Researcher: This site on a DUF1476 domain-containing protein from Alphaproteobacteria mixes hydrophobic and charged side chains on a largely helical surface. How does a nanobody cover the greasy parts without stranding charges away from water?

The target sequence is MSTFDDRESAYENKFVHDEELRFKATARRNKLLGIWASEKLGFSGEKVDEYAKAVVVSDFEEPGDEDVIRKVMADLNAANTNVSETELREKLVALMGEAIQQIESGSK

The starting nanobody is EVQLVESGGGLVQPGRSLTLSCAASGFTIIGYVMGWYRQAPGKQRELVAAILDPFITYADSVKGRFTISRDNAKNSIYLQMNSLRPEDTALYYCAALSFDTMDLYWGQGTQVTVSS

Modelled complex:
């Protein structure tokens, strides 16, 4: 068995870092989505933080974005906000771009 | 230096139980999303359980069998795995994600093998 197959190559470290970047971007996007949805729901102060935490955790249940979309749509509908699923999905795309930009800039 | 150290993995027969532990150092787990993930050979890493007090989430495949818990005094999380099945065989990772900064840390993993 060659040591090349077993390890410590720069290629394996880069793969791990790329997956980490995807995790961070998704988590940041979901935090931003929670903050945005909090404004639609009329939350302020500590309630914004609590809601954003709930949104971030809700996306952990399965791969993809459908868990977070279901949660946020249900909350927005229950509050009669008139936000459509199409609007939410468009916002989610925009927030993913913002999240990636924030991580790439190395700021905040 | 931030570290996550998993322990408690091993070889067990189907239907038995194991408890995994993850001890954190270099940071306090308060304010982090703490979680357990697993990766079987040839499969993508998948969530098992996550906790960000007071919120807890489980993968559907483990609900009712596994329990995540945290002990802030020991700066540790645990995964109680009951009624183990061969499909639970995987390398289990502890993960920590700071809710405030979105910094992400992974442990080295502990192997769980469920075999008759």
């Amino acid at each position: 068995m060659s040591t090349f197959d077993d390890r410590e190559s720069a290629y394996e470290n880069k793969f791990v870092h790329d997956e980490e970047l995807r995790f961070k971007a998704t988590a940041r996007r979901n935090k931003l989505l929670g903050i945005w949805a909090s404004e639609k729901l009329g939350f302020s102060g500590e309630k914004v933080d609590e809601y954003a935490k709930a949104v971030v955790v809700s996306d952990f249940e399965e791969p993809g974005d459908e868990d977070v979309i279901r949660k946020v749509m249900a909350d927005l509908n229950a509050a009669n906000t008139n936000v459509s699923e199409t609007e939410l999905r468009e916002k989610l795309v925009a927030l993913m771009g913002e999240a990636i930009q924030q991580i790439e800039s190395g700021s905040k | 230096e931030v570290q996550l150290v998993e322990s408690g993995g091993g070889l067990v027969q189907p239907g038995r139980s194991l408890t995994l532990s993850c001890a954190a150092s270099g940071f306090t787990i308060i304010g982090y999303v703490m979680g357990w993930y697993r990766q079987a050979p040839g499969k993508q890493r998948e969530l098992v359980a996550a906790i960000l007090d007071p919120f807890i989430t489980y993968a559907d495949s483990v609900k009712g069998r596994f329990t995540i818990s945290r002990d802030n005094a020991k700066n540790s999380i645990y995964l109680q795995m009951n009624s183990l099945r061969p499909e639970d065989t995987a390398l289990y990772y502890c993960a920590a994600l700071s809710f405030d900064t979105m910094d992400l840390y992974w442990g080295q993993g502990t192997q769980v093998t469920v075999s008759s």

Modeller: Each mutation changes the binder and is compared with the running best, initially that starting design. All structures and binding effects here are computed, and none has been tested experimentally.

Researcher: Is the p.Ile30Thr variant going to bind the target worse?

Modeller: No, about equally in the prediction. Neither isoleucine nor the more polar threonine makes lasting target contact from this CDR1 position. Binder Trp106 loses its contact with target Phe23, at no apparent cost.

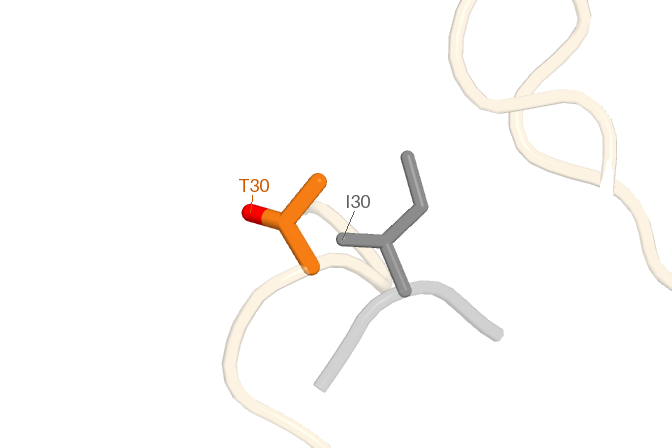
The p.Ile30Thr site, with the old side chain gray and the new one orange; target residues, blue in close-ups, are too distant to appear here. Dashes in these pictures mark polar contacts in a single prediction; only those that persist from model to model count as bonds in the text.

Researcher: I only have budget for variants expected to improve binding. Does p.Thr101Gln qualify?

Modeller: It doesn't; predicted binding is flat. In CDR3, threonine grazes target Arg28, whereas the glutamine variant makes a backbone hydrogen bond to it. Binder Trp106 again leaves target Phe23, and the exchange brings no net gain.

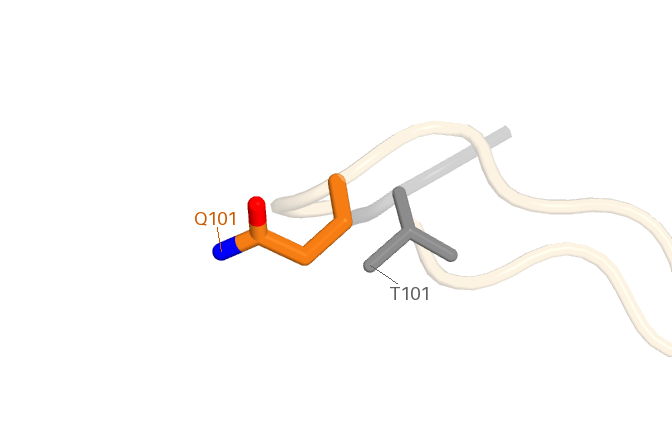
The p.Thr101Gln site, with no target residue near enough to draw.

Researcher: Does p.Val33Ile give the target a stronger partner than the running best?

Modeller: No, an equivalent one is predicted. Both branched hydrophobic side chains rest against target Phe60 from CDR1, so the extra carbon seems tolerated but adds little.

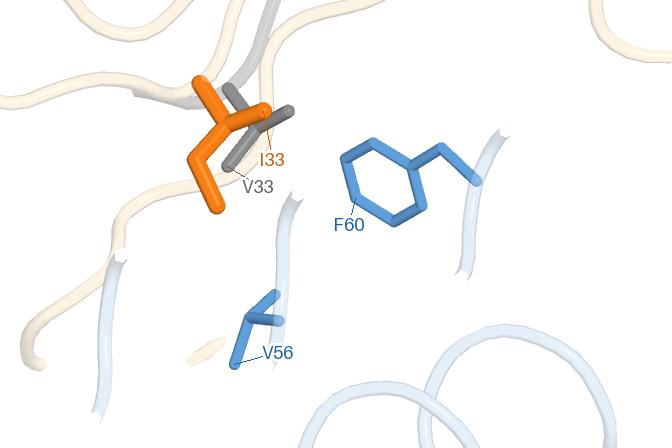
The p.Val33Ile mutation beside target Val56 and Phe60.

Researcher: Will p.Phe55Gln bind worse?

Modeller: No, it is expected to bind about equally. The CDR2 phenylalanine lies against target Lys53, Ala54 and Val57, while glutamine keeps only Val57. Despite its broader contact, the ring appears dispensable.

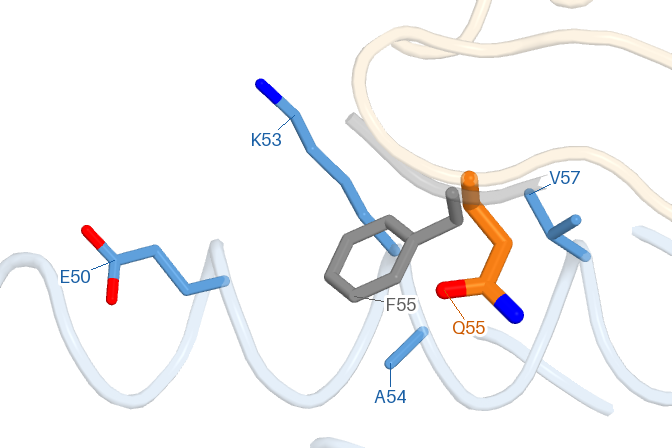
The p.Phe55Gln mutation with target Glu50, Lys53, Ala54 and Val57.

Researcher: Does p.Phe99Gln together with p.Asp100Trp qualify for my budget?

Modeller: It doesn't; predicted binding falls sharply. In CDR3, Phe99 nestles against target Lys31, Ala52, Lys53 and Val56 and makes a backbone hydrogen bond to Lys31, which binder Asp100 only brushes. The variant cannot be placed reliably, so its contacts are unknown. Losing the ring's packing is a plausible cause, but this trial cannot separate the mutations.

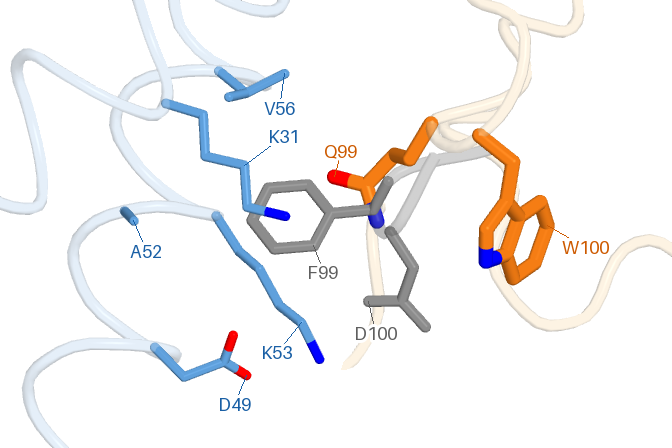
The p.Phe99Gln and p.Asp100Trp mutations with target Lys31, Asp49, Ala52, Lys53 and Val56.

Researcher: Would p.Met102Trp make a stronger partner?

Modeller: No, an equivalent one, as modelled. Either CDR3 side chain covers target Ala27, Arg28 and Lys31. Binder Asp100 gains a salt bridge to target Lys31, while binder Trp106 loses target Phe23. There seems to be room for a large ring, without a reward for bulk alone.

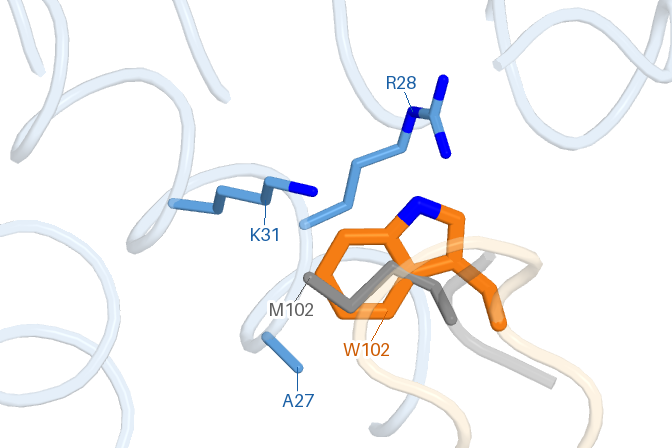
The p.Met102Trp mutation with target Ala27, Arg28 and Lys31.

Researcher: Is p.Ala59Met going to weaken binding?

Modeller: No, predicted binding is about the same. The CDR2 alanine skims target Glu61, and methionine finds no steady partner for its longer hydrophobic chain. Binder Trp106 also slips off target Phe23.

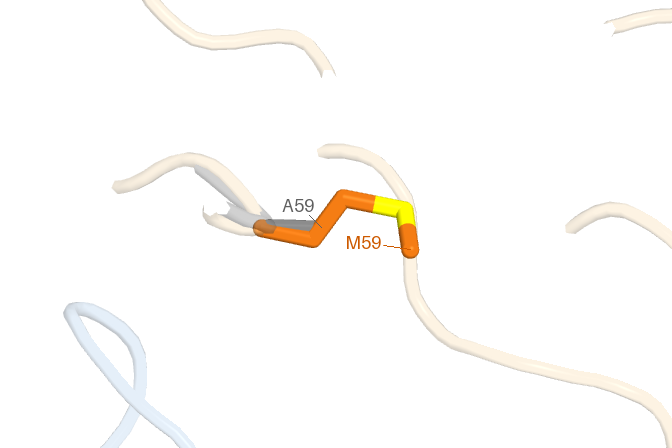
The p.Ala59Met site, with the old binder overlaid on the new pose and no target residue close enough to draw.

Researcher: Does p.Phe99Asp earn a place in the budget?

Modeller: It doesn't; computed binding goes down. No trustworthy pose emerges to compare with phenylalanine's contacts at target Lys31, Ala52, Lys53 and Val56. An acid might seem suited to lysines, but their stems are hydrocarbon, and this patch probably favors a broad nonpolar surface over a short charged group.

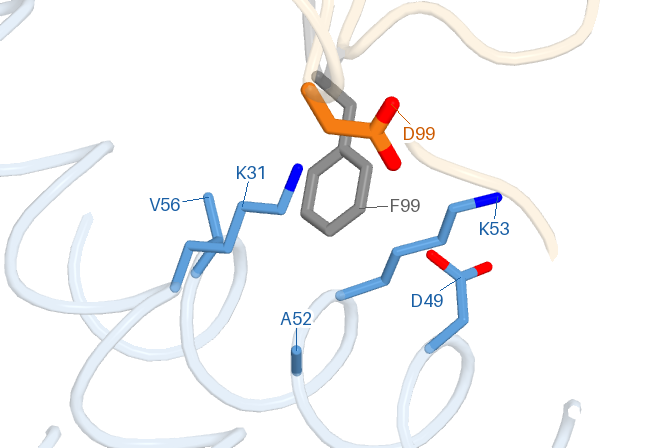
The p.Phe99Asp mutation with target Lys31, Asp49, Ala52, Lys53 and Val56.

Researcher: Do p.Phe99Tyr and p.Leu104Lys together give the target a stronger partner?

Modeller: No, a weaker one is predicted. Tyrosine keeps phenylalanine's contacts and adds a hydrogen bond to the backbone of target Lys53. Further along CDR3, Leu104 covers target Glu20, Phe23 and Lys24, but lysine hardly reaches Phe23. Binder Tyr37 and Trp106 lose that ring too, although binder Asp103 gains a salt bridge to target Lys24. Lost hydrophobic packing may outweigh the polar gains, but neither mutation is isolated.

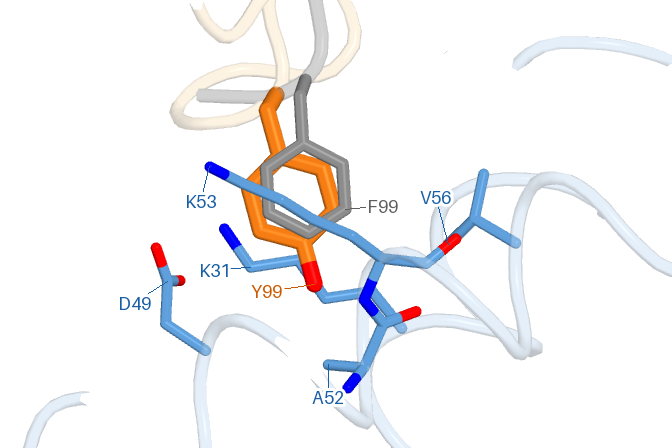
The p.Phe99Tyr mutation with target Lys31, Asp49, Ala52, Lys53 and Val56.

Researcher: Will the p.Phe55Trp variant bind worse?

Modeller: No, about equally by prediction. Tryptophan retains target Ala54 and Val57 but gives up Lys53. With glutamine also neutral, this position looks permissive. The starting design remains the running best.

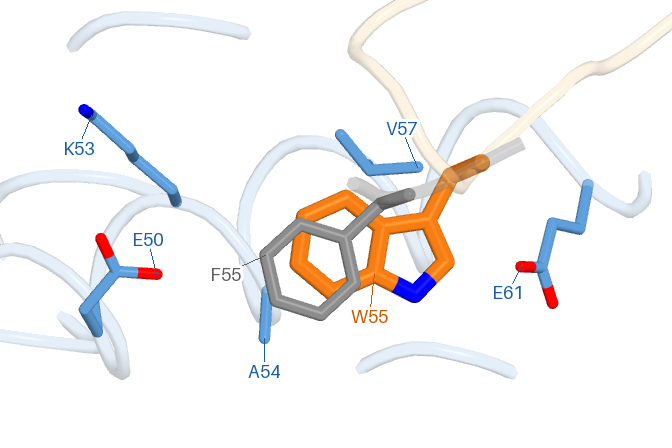
The p.Phe55Trp mutation with target Glu50, Lys53, Ala54, Val57 and Glu61.

Researcher: Does p.Leu97Met qualify for the budget?

Modeller: It qualifies; predicted binding goes up, and this becomes the running best. The CDR3 leucine only grazes target Ala27 and Phe60, whereas methionine settles against target Phe23 and Ala27. Its flexible, unbranched chain probably fits this hydrophobic surface more closely, even though binder Trp106 loses contact with target Phe23.

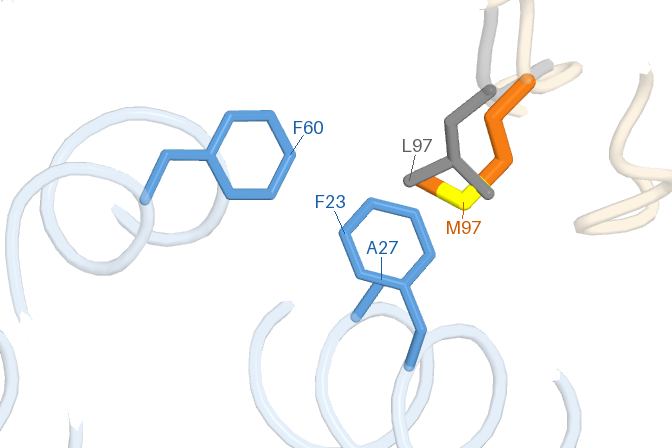
The p.Leu97Met mutation with target Phe23, Ala27 and Phe60.

Researcher: Does adding p.Met102Phe give the target a stronger partner than that?

Modeller: Yes, a stronger one is predicted, and the mutation is carried forward. Like methionine, phenylalanine contacts target Ala27, Arg28 and Lys31, but its rigid ring may fit the alanine and the basic residues' stems better. Binder Thr57 loses target Phe60, while binder Asp60 no longer sits near the like charge of target Glu62. Binder Asp100 gains a salt bridge to target Lys31, though that also appears with tryptophan without a net benefit.

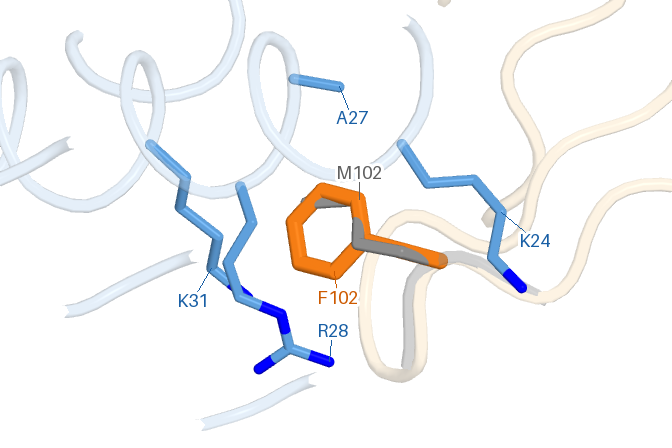
The p.Met102Phe mutation with target Lys24, Ala27, Arg28 and Lys31.

Researcher: Is a variant with p.Pro54Glu and p.Phe55Asn going to bind worse?

Modeller: No, better in the prediction, so both join the running best. Neither proline nor glutamate holds a target contact, and asparagine keeps target Ala54 and Val57 while releasing Lys53. The binder's Asp53 now lies against target Lys53 and forms a salt bridge with it. CDR2 may be adjusting to allow that pairing, but neither mutation can take the credit alone.

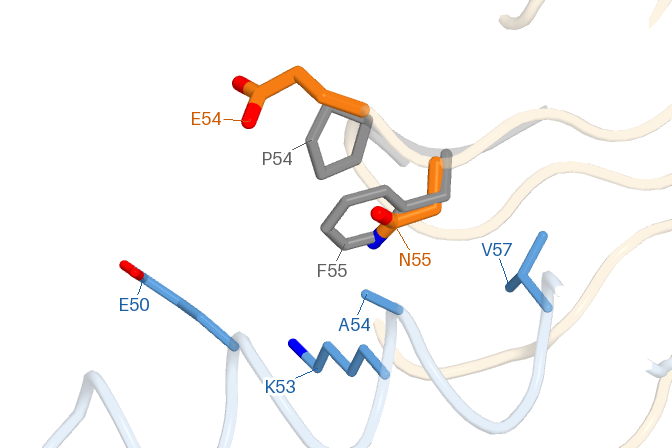
The p.Pro54Glu and p.Phe55Asn mutations with target Glu50, Lys53, Ala54 and Val57.

Researcher: Does p.Val33Trp merit any of my budget?

Modeller: It doesn't; modelled binding goes down. Tryptophan keeps valine's contact with target Phe60 and reaches Phe23, but binder Leu47 loses target Glu61. Since isoleucine is tolerated, the much larger ring may be disturbing the neighboring fit.

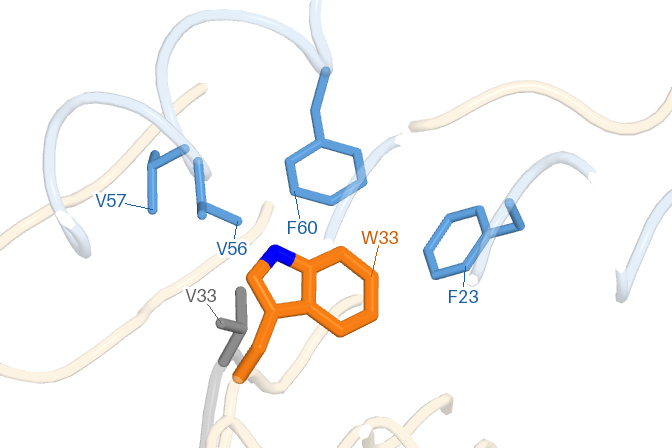
The p.Val33Trp mutation with target Phe23, Val56, Val57 and Phe60.

Researcher: Would p.Asp103Gln give the target a stronger partner?

Modeller: No, an equivalent one is expected, so the running best stands. Neither CDR3 residue engages the target steadily, which may be why removing the charge matters little. Binder Trp106 regains target Phe23 without evident benefit.

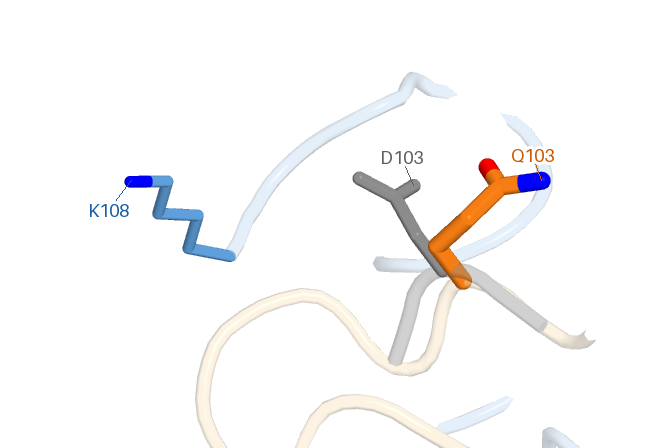
The p.Asp103Gln mutation with target Lys108.

Researcher: Will p.Phe102Asp bind worse?

Modeller: Yes, worse, according to the prediction. Aspartate trades the ring's packing against target Ala27, Arg28 and Lys31 for a salt bridge to Arg28. Binder Asp100 loses its bridge to target Lys31, and binder Asp53 its packing against target Lys53. The new ion pair probably cannot repay the lost contacts and the cost of stripping water from an acid.

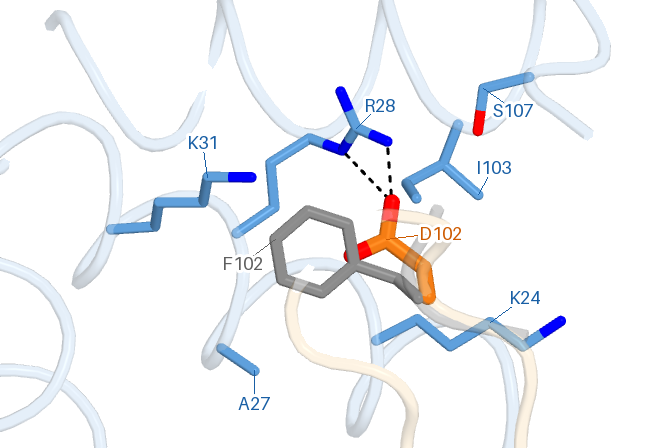
The p.Phe102Asp mutation with target residues including Lys24, Ala27, Arg28 and Lys31.

Researcher: Does p.Leu52Tyr qualify for funding?

Modeller: It doesn't; predicted binding drops steeply. Both CDR2 side chains contact target Lys53 and Val57, although binder Asp53 stops packing against that lysine. The longer, rigid tyrosine may crowd the loop, but the contacts don't explain so large a fall.

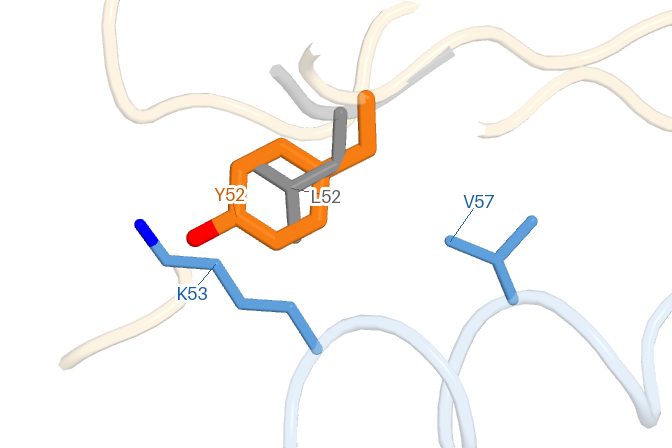
The p.Leu52Tyr mutation with target Lys53 and Val57.

Researcher: Does the reversion p.Phe102Met make a stronger partner than the running best?

Modeller: No, an equivalent one is predicted, so phenylalanine stays. Methionine keeps target Ala27, Arg28 and Lys31 and adds target Ile103. Phenylalanine's earlier advantage is therefore uncertain, or depends on the surrounding sequence, since CDR2 now differs.

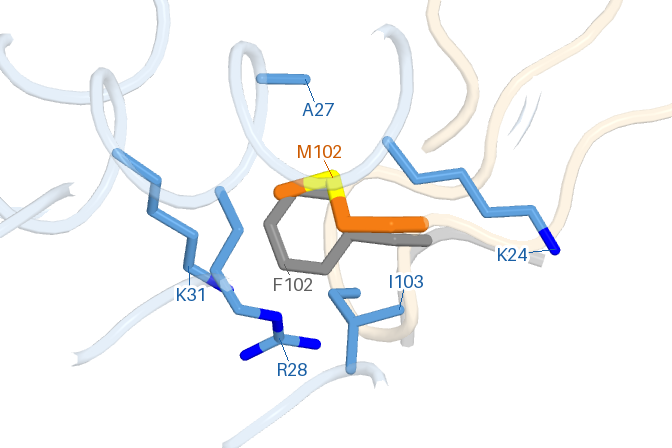
The p.Phe102Met mutation with target Lys24, Ala27, Arg28, Lys31 and Ile103.

Researcher: Which design is best overall?

Modeller: The one carrying p.Pro54Glu, p.Phe55Asn, p.Leu97Met and p.Met102Phe. It is predicted to bind far better than the start, with a confidently modelled interface.

Its sequence is EVQLVESGGGLVQPGRSLTLSCAASGFTIIGYVMGWYRQAPGKQRELVAAILDENITYADSVKGRFTISRDNAKNSIYLQMNSLRPEDTALYYCAAMSFDTFDLYWGQGTQVTVSS

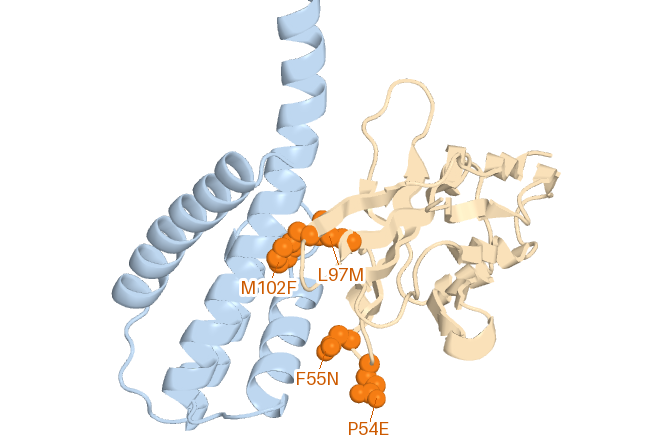
The whole final complex, with the target pale blue, the binder pale orange and side chains that differ from the start as orange spheres.

Researcher: So what does this target want from a binder?

Modeller: The predictions favor well-fitted hydrophobic packing with salt bridges alongside. In CDR3, that means flexible Met97, which in the final design meets target Ala27 and Phe60, and aromatic Phe99 against target Lys31, Ala52, Lys53 and Val56. Binder position 102 suits phenylalanine or methionine over target Ala27, Arg28 and Lys31, and binder Leu104 seems worth keeping against target Glu20 and Phe23.

Around target Phe60, they favor valine or isoleucine at binder position 33, accompanied by binder Tyr37, Leu47 and Ala50. In CDR2, they favor Leu52 against target Lys53 and Val57, with binder Glu54 and Asn55 taken as a pair. Binder Asp53 and Asp100 supply the salt bridges, to target Lys53 and Lys31 respectively.

They argue against aspartate at binder positions 99 and 102, tryptophan at 33, tyrosine at 52, and the pairs Gln99 with Trp100 and Tyr99 with Lys104. On this surface, an added polar bond looks unlikely to pay when it costs hydrophobic fit.